# Side-chain replacements in a nanobody against a Lactococcus ArsC/Spx/MgsR family protein

Target, an ArsC/Spx/MgsR family protein from Lactococcus: MMKIFYRASCASSKKALAWFRSHDIEIEAIRIGEITHKDLIQILSLSENGVFDIVKRSNSVAADENNKHREKLNNMKFNEALVYLKGHPALLATPIILDPTKCLIGFNSEQIRQFIPIKHRKSLR

Starting nanobody binder, numbered sequentially along its chain: QVQLQESGGGLVQTGGSLRLSCKASGRTSRLAVMAWSRQAPGKQREFVASIDLIFGDTYYSGSVKGRFTVSRDNAKETVYLQMNDLKPEDSAVYYCAARRIFSPNTAVETFEYWGRGTQVTVSS

Folding the sequences together gives this model.
């Protein structure tokens, strides 16, 4: 089953959810705070650059606490980072769109099309 | 898992109003859609109304559109069905339903969790 991890306050999350709705594509919508250890392992295994792909970018002086979290992550081993991220879901980028073979971080109107189901494509024949 | 508890059913005269409530408890954070269905004696369970828990979009069956309103209290994990201008054909057991799958599909078989139902009886 396809999953989307999202925030209600995230514009990109809303765009992705609306895209799936408008294309009649069923997806399990999971608030980012409900992400599981198993979900994180799967996301990281499908991500090209691991933790760097899935963590929000820190880009301001007002982000001093985020910088502290990122510094801790840089010094962690993989299993430690998983536990840390699960305990700090605010650090994670959203949306995260996931199925057994692929993962997309953020909304991209071209790349999201890779999640159109095979049966959906066959019904268009 | 998820438990759904309906309330607010009863006996009402034709043209009257009732407000049903459904409180969700348990692992409710993963729910994406809540809905109402109904079943009259000798009939199949039919969709009445739904609300998605992400955008608040609502859907109604043709038989109730304009008379019934589904709404949500976000703070209390409670969904309501305001039923106005009730008719004898609205008499049924009304069931609250919920699912994790986010989609506009209104088919009753798509719902994973069901309440025990509340009786609504509309007299002539």
């Amino acid at each position: 089953m396809m999953k989307i991890f999202y925030r209600a306050s995230c514009a990109s999350s809303k765009k992705a959810l609306a895209w799936f709705r408008s294309h009649d594509i069923e997806i399990e919508a999971i608030r980012i705070g409900e992400i599981t250890h198993k979900d994180l392992i799967q996301i990281l295994s499908l991500s090209e650059n691991g933790v760097f792909d899935i963590v929000k970018r820190s880009n301001s002086v007002a982000a001093d606490e985020n910088n502290k979290h990122r510094e801790k992550l840089n010094n962690m081993k993989f299993n430690e980072a998983l536990v840390y991220l699960k305990g700090h879901p605010a650090l994670l980028a959203t949306p995260i769109i996931l199925d057994p073979t692929k993962c997309l971080i953020g909304f991209n109107s071209e790349q999201i099309r890779q999640f159109i189901p095979i049966k959906h494509r066959k019904s268009l024949r | 898992q998820v438990q759904l508890q309906e309330s607010g059913g009863g006996l009402v005269q034709t043209g009257g109003s009732l407000r049903l409530s459904c409180k969700a408890s348990g692992r409710t954070s993963r729910l994406a859609v809540m809905a109402w269905s109904r079943q009259a004696p000798g009939k199949q369970r039919e969709f009445v109304a739904s609300i998605d828990l992400i955008f608040g979009d609502t859907y109604y069956s043709g038989s109730v559109k304009g008379r019934f309103t589904v709404s949500r209290d976000n703070a209390k994990e409670t969904v309501y069905l305001q039923m106005n201008d009730l008719k004898p054909e609205d008499s049924a057991v009304y069931y609250c339903a919920a699912r994790r799958i986010f989609s506009p599909n209104t088919a009753v078989e798509t719902f994973e969790y069901w309440g025990r139902g509340t009786q609504v009886t509309v007299s002539s």

All structures and effects on binding are computational predictions, not measurements.

## S29I/R30K/D57S

Q: In the starting parent, binder S29 hydrogen-bonds to target E34, while binder R30 and D57 form salt bridges with target E28 and R21, respectively. Which binds more strongly, S29I/R30K/D57S or the parent?

A: The parent is predicted to, by a wide margin. The variant cannot be placed reliably on the target, so its contacts are unknown. Disturbing these polar links together may be too costly.

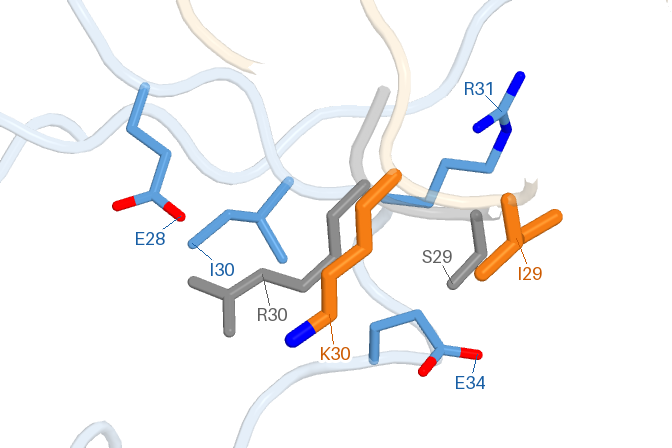
R30K and S29I near target E28, I30, R31 and E34, with old side chains gray, new ones orange and target residues blue. Dashes in these pictures mark polar contacts in a single prediction; the text goes by what most predictions agree on, which may be fewer bonds.

## R30I/F55L/R100E

Q: Binder R30 and R100 both pair with target E28, and binder F55 rests against target K14, L17, A18 and R21. Should R30I/F55L/R100E be avoided?

A: Yes, predicted binding drops. Binder I30 only grazes target A29, and binder L55 keeps the phenylalanine's partners except R21. Binder E100 sits near target E28, so repulsion in place of the salt bridges is a plausible cause.

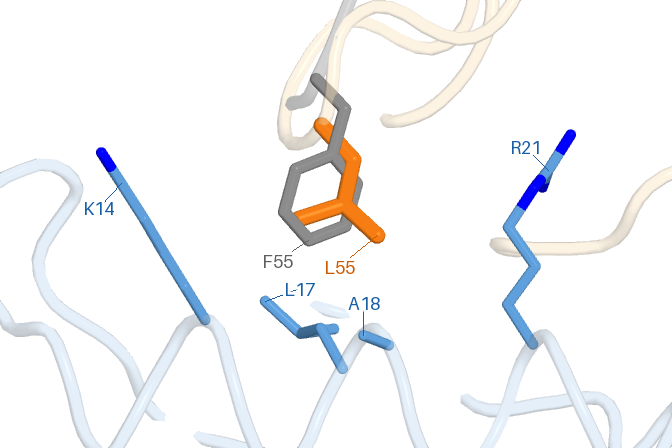
F55L beside target K14, L17, A18 and R21.

## F55L

Q: Binder F55, in CDR2, lies along the target helix bearing K14, L17, A18 and R21. Does F55L alone lose affinity?

A: No, it gains predicted affinity and becomes the parent. L55 still covers target K14, L17 and A18 but leaves R21, against which binder D57 now packs. Binder I54 loses touch with target L17. The smaller leucine may fit the helix while leaving R21 more room. The previous variant's loss therefore probably involves its other replacements.

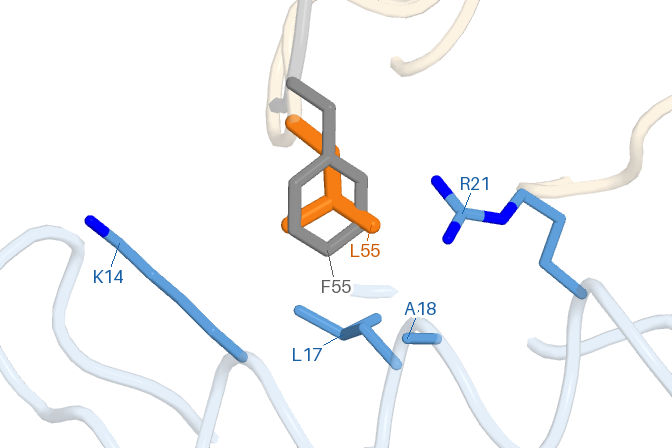
F55L with target K14, L17, A18 and R21.

## Y59F/I101L/F102G

Q: Binder Y59 grazes target R21, and binder I101 touches target M1 and E26. In CDR3, F102 nestles against target L17, R21 and I27, with a backbone hydrogen bond to I27. Could Y59F/I101L/F102G boost binding?

A: No, it is expected to reduce binding. Binder L101 keeps the old contacts and adds target E28, but binder F59 has no steady partner and G102 only skims the surface. Binder D52 takes over from D57 in pairing with target R21. Losing the F102 ring and its backbone bond is a likely cause, though not an isolated one.

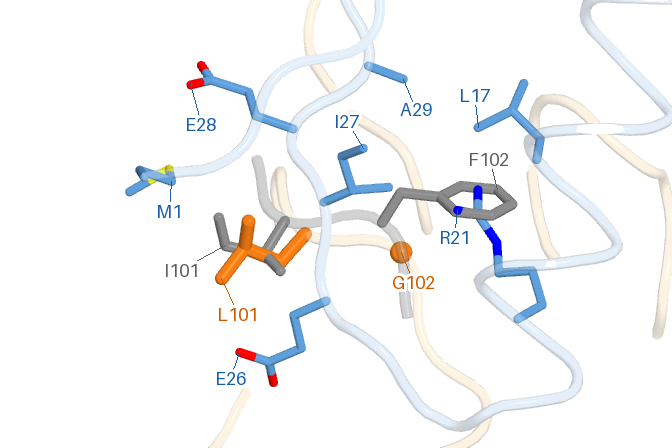
F102G and I101L among target M1, L17, R21, E26, I27 and E28.

## S29T/F102W/S103Q

Q: Binder S29 hydrogen-bonds to target E34, binder F102 contacts target L17, R21 and I27, and binder S103 touches target E26. How does S29T/F102W/S103Q rank against the parent?

A: The parent's predicted binding is far stronger. Binder T29 and Q103 keep their partners, and W102 keeps the backbone bond to target I27 but no longer packs against that residue. The larger side chains may fit poorly, although such small contact changes hardly explain so large a drop.

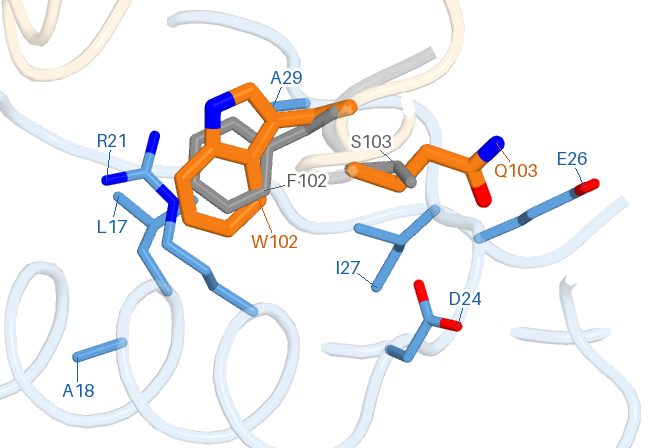
F102W and S103Q near target L17, R21, E26 and I27.

## I54L/I101T/P104S

Q: Binder I54 touches target Y6, binder I101 touches target M1 and E26, and binder P104 leans on target R21. Should I54L/I101T/P104S be avoided?

A: Yes, modelled binding falls. Binder L54 adds target L17, but binder T101 loses target M1, and binder S104 trades target R21 for a hydrogen bond to D24. Reduced nonpolar contact and a looser CDR3 could contribute, as could the new shape at position 54.

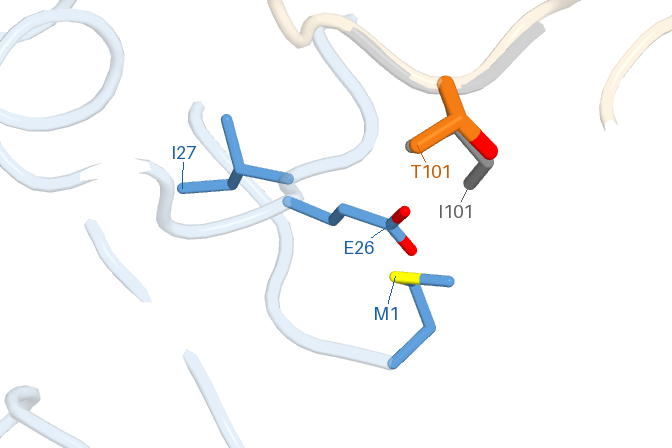
I101T beside target M1, E26 and I27.

## I54T/Y59R/I101V

Q: Binder I54 rests on target Y6, binder Y59 brushes target R21, and binder I101 meets target M1 and E26. Does I54T/Y59R/I101V lose affinity?

A: Yes, a large loss is predicted. No dependable bound arrangement emerges, so contacts cannot explain it. Chemically, threonine offers less nonpolar surface, and a new arginine might repel target R21.

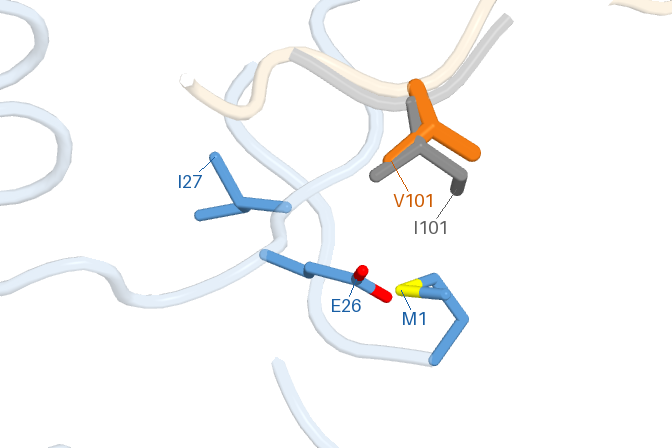
I101V with target M1, E26 and I27.

## S103N

Q: Binder S103, a small CDR3 residue, lies against E26 in a target loop. Could S103N strengthen binding?

A: No, it is predicted to weaken binding greatly. Binder N103 hydrogen-bonds to target E26, and binder D52 gains a salt bridge with target R21, so the contacts do not account for the loss. Since the variant carrying S103Q also fares badly, this position may need a small side chain. An added hydrogen bond is no guarantee of improvement.

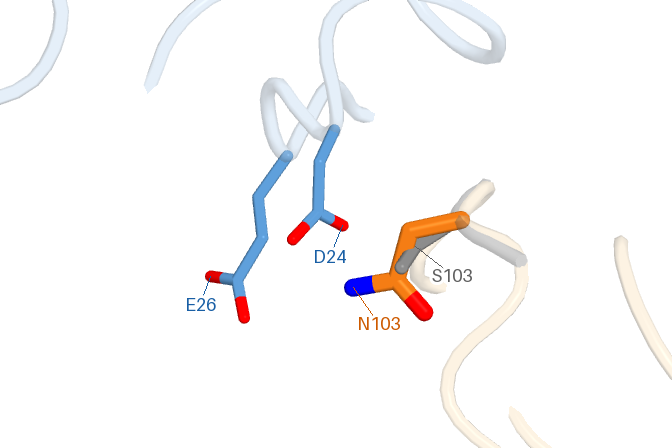
S103N beside target D24 and E26.

## R100N/I101V/F102L

Q: Along CDR3, R100 lightly touches target I27, E28 and A29, binder I101 meets target M1 and E26, and binder F102 contacts target L17, R21 and I27. Which binds more strongly, R100N/I101V/F102L or the parent?

A: The prediction heavily favors the parent. The variant's placement is too uncertain to assign contacts. Shrinking three neighboring side chains, including the aromatic one, may leave the loop poorly anchored.

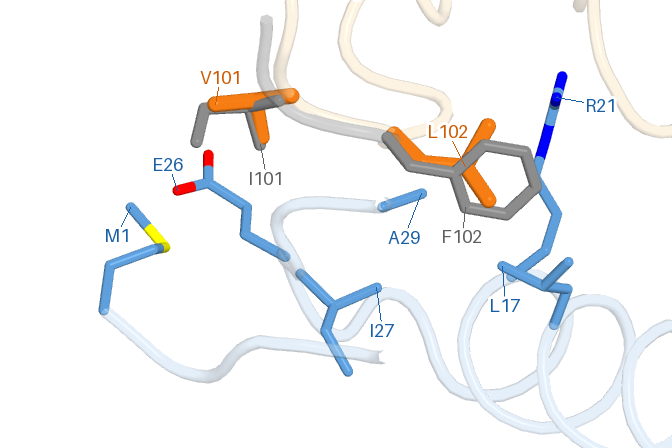
F102L and I101V near target M1, L17, R21, E26 and I27.

## R100K

Q: Binder R100 makes only glancing contact with target I27, E28 and A29. Should R100K be avoided?

A: Not necessarily: it is predicted to be about neutral, and the parent stays. K100 makes the same light contacts, while binder S29 gains a backbone hydrogen bond to target R31. Either positive side chain seems acceptable beside the acidic target E28.

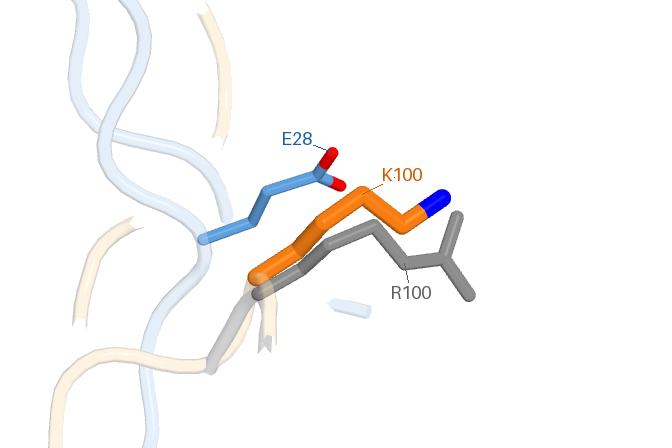
R100K beside target E28.

## R30I/L31P/R100K

Q: In CDR1, R30 pairs with target E28 and touches target I30, while binder L31 has no steady partner. Binder R100 skims target I27, E28 and A29. Does R30I/L31P/R100K lose affinity?

A: No, computed affinity rises, and this variant, which retains F55L, becomes the parent. Binder I30 makes a backbone hydrogen bond to target R31. Binder K100 lies against target E28 and bonds backbone to backbone with target A29, while binder P31 has no steady contact.

Elsewhere, binder S29, D52 and I54 gain contacts with target E34, R21 and L17, respectively, while binder L55, I101 and F102 lose packing against target L17, M1 and I27. Because R100K alone looks neutral, the CDR1 replacements probably matter, perhaps by reshaping that loop so the binder settles along the target strand.

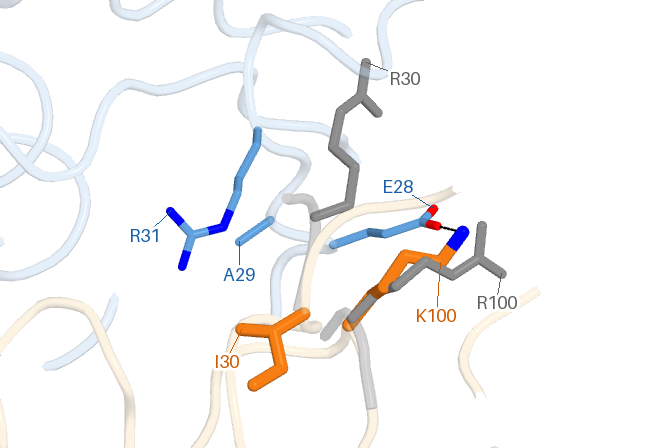
R30I and R100K near target E28, A29 and R31, with the old binder laid onto the new pose.

## I54T/L55F/F102E

Q: Binder I54 touches target Y6 and L17, binder L55 covers target K14 and A18, and binder F102 rests on target L17 and R21. Could I54T/L55F/F102E boost affinity?

A: No, predicted binding falls sharply, and no trustworthy complex results. The variant undoes the helpful F55L and puts polar or charged groups where both nonpolar partners of target L17 sit, which probably undermines that patch.

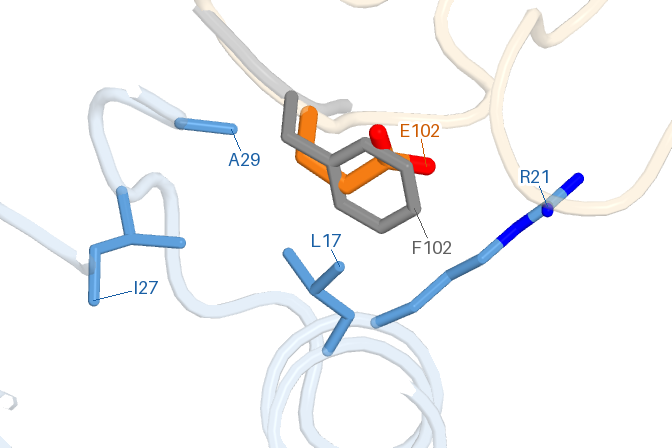
F102E with target L17, R21, I27 and A29.

## I54L

Q: Binder I54, in CDR2, spans Y6 on a target strand and L17 on the target helix. How does I54L rank against the parent?

A: The parent is predicted to bind more strongly. L54 keeps both partners and adds target A8, and binder L55 regains target L17, so lost contacts are not the explanation. Isoleucine, which branches closer to the backbone, may suit the local shape better.

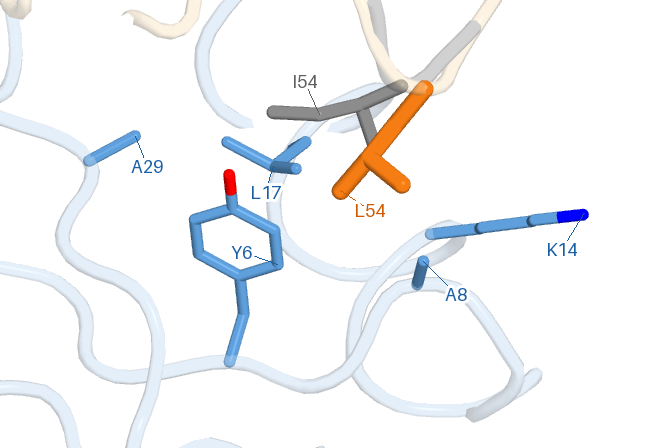
I54L among target Y6, A8, K14, L17 and A29.

## L53M/F102Y/P104L

Q: Binder L53 has no steady target contact, binder F102 lies against target L17 and R21, and binder P104 grazes that same arginine. Should L53M/F102Y/P104L be avoided?

A: Yes, computed binding declines. Binder M53 still lacks a partner, Y102 keeps the phenylalanine's contacts, and L104 presses on target R21. Binder I101 gains target M1 and E28, while binder K100 loses its packing against E28. The contacts give no clear cause, but burying a hydroxyl or giving up proline's rigidity might carry a cost.

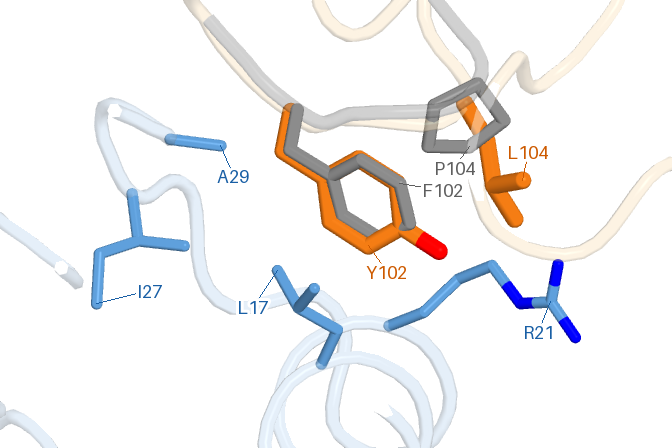
F102Y and P104L near target L17, R21, I27 and A29.

## Y59R/K100G/I101V

Q: Binder Y59 hydrogen-bonds to target R21, binder K100 contacts target E28 and A29, and binder I101 touches target E26. Does Y59R/K100G/I101V lose affinity?

A: Yes, a loss is predicted. Binder V101 still touches target E26, and binder G100 keeps the backbone bond to target A29. However, glycine has no side chain to lay against target E28, and binder R59 finds no steady partner. Either missing interaction could explain the decline.

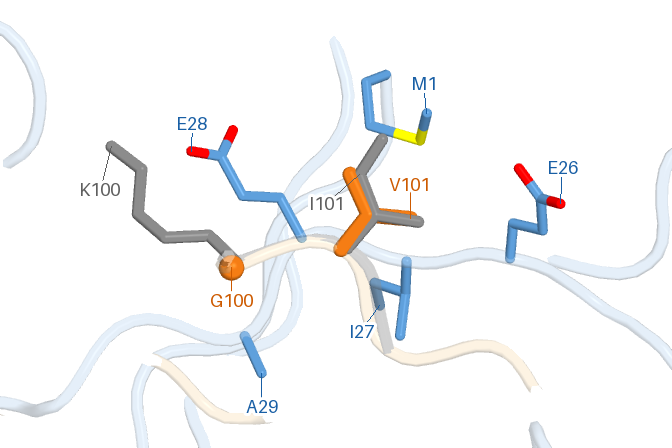
I101V and K100G beside target M1, E26, I27, E28 and A29.

## F55L with R30I/L31P/R100K

The best design carries R30I/L31P/F55L/R100K. Its interface is modelled with confidence, and its predicted binding is far better than that of the start.

Its sequence: QVQLQESGGGLVQTGGSLRLSCKASGRTSIPAVMAWSRQAPGKQREFVASIDLILGDTYYSGSVKGRFTVSRDNAKETVYLQMNDLKPEDSAVYYCAARKIFSPNTAVETFEYWGRGTQVTVSS

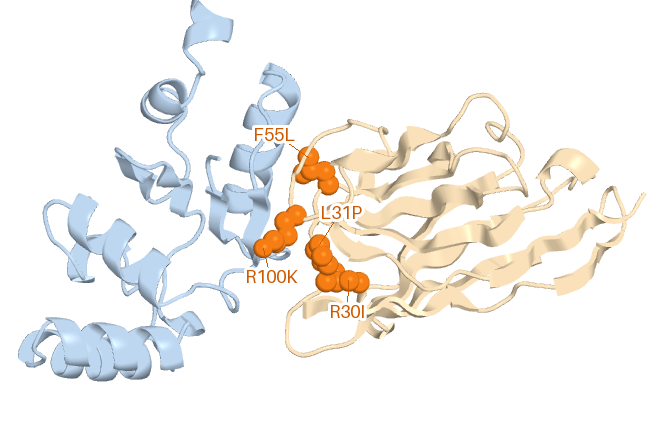
The whole final complex, target pale blue and binder pale orange, with side chains that differ from the start as orange spheres.

The predictions favor a binder that covers the target helix with closely fitting nonpolar side chains. Binder I54 serves target Y6 and L17 better than leucine does, and binder L55 serves target K14 and A18 better than phenylalanine. Binder F102 covers target L17 and R21, and every variant replacing it fares worse, though always alongside other replacements. Target R21 also draws acidic and hydrogen-bonding partners in binder D52, D57 and Y59.

The favored design also makes backbone hydrogen bonds from binder F102, K100, I30 and S29 to target I27, A29, R31 and E34, respectively. On the binder, the predictions support I30 and P31 together, a positive residue at 100, and I101 and a small S103 beside target E26.

They argue against asparagine at binder position 103 and, less directly, against a negative charge at 100, arginine at 59, polar residues at 54 or 102, and changing several polar anchors at once.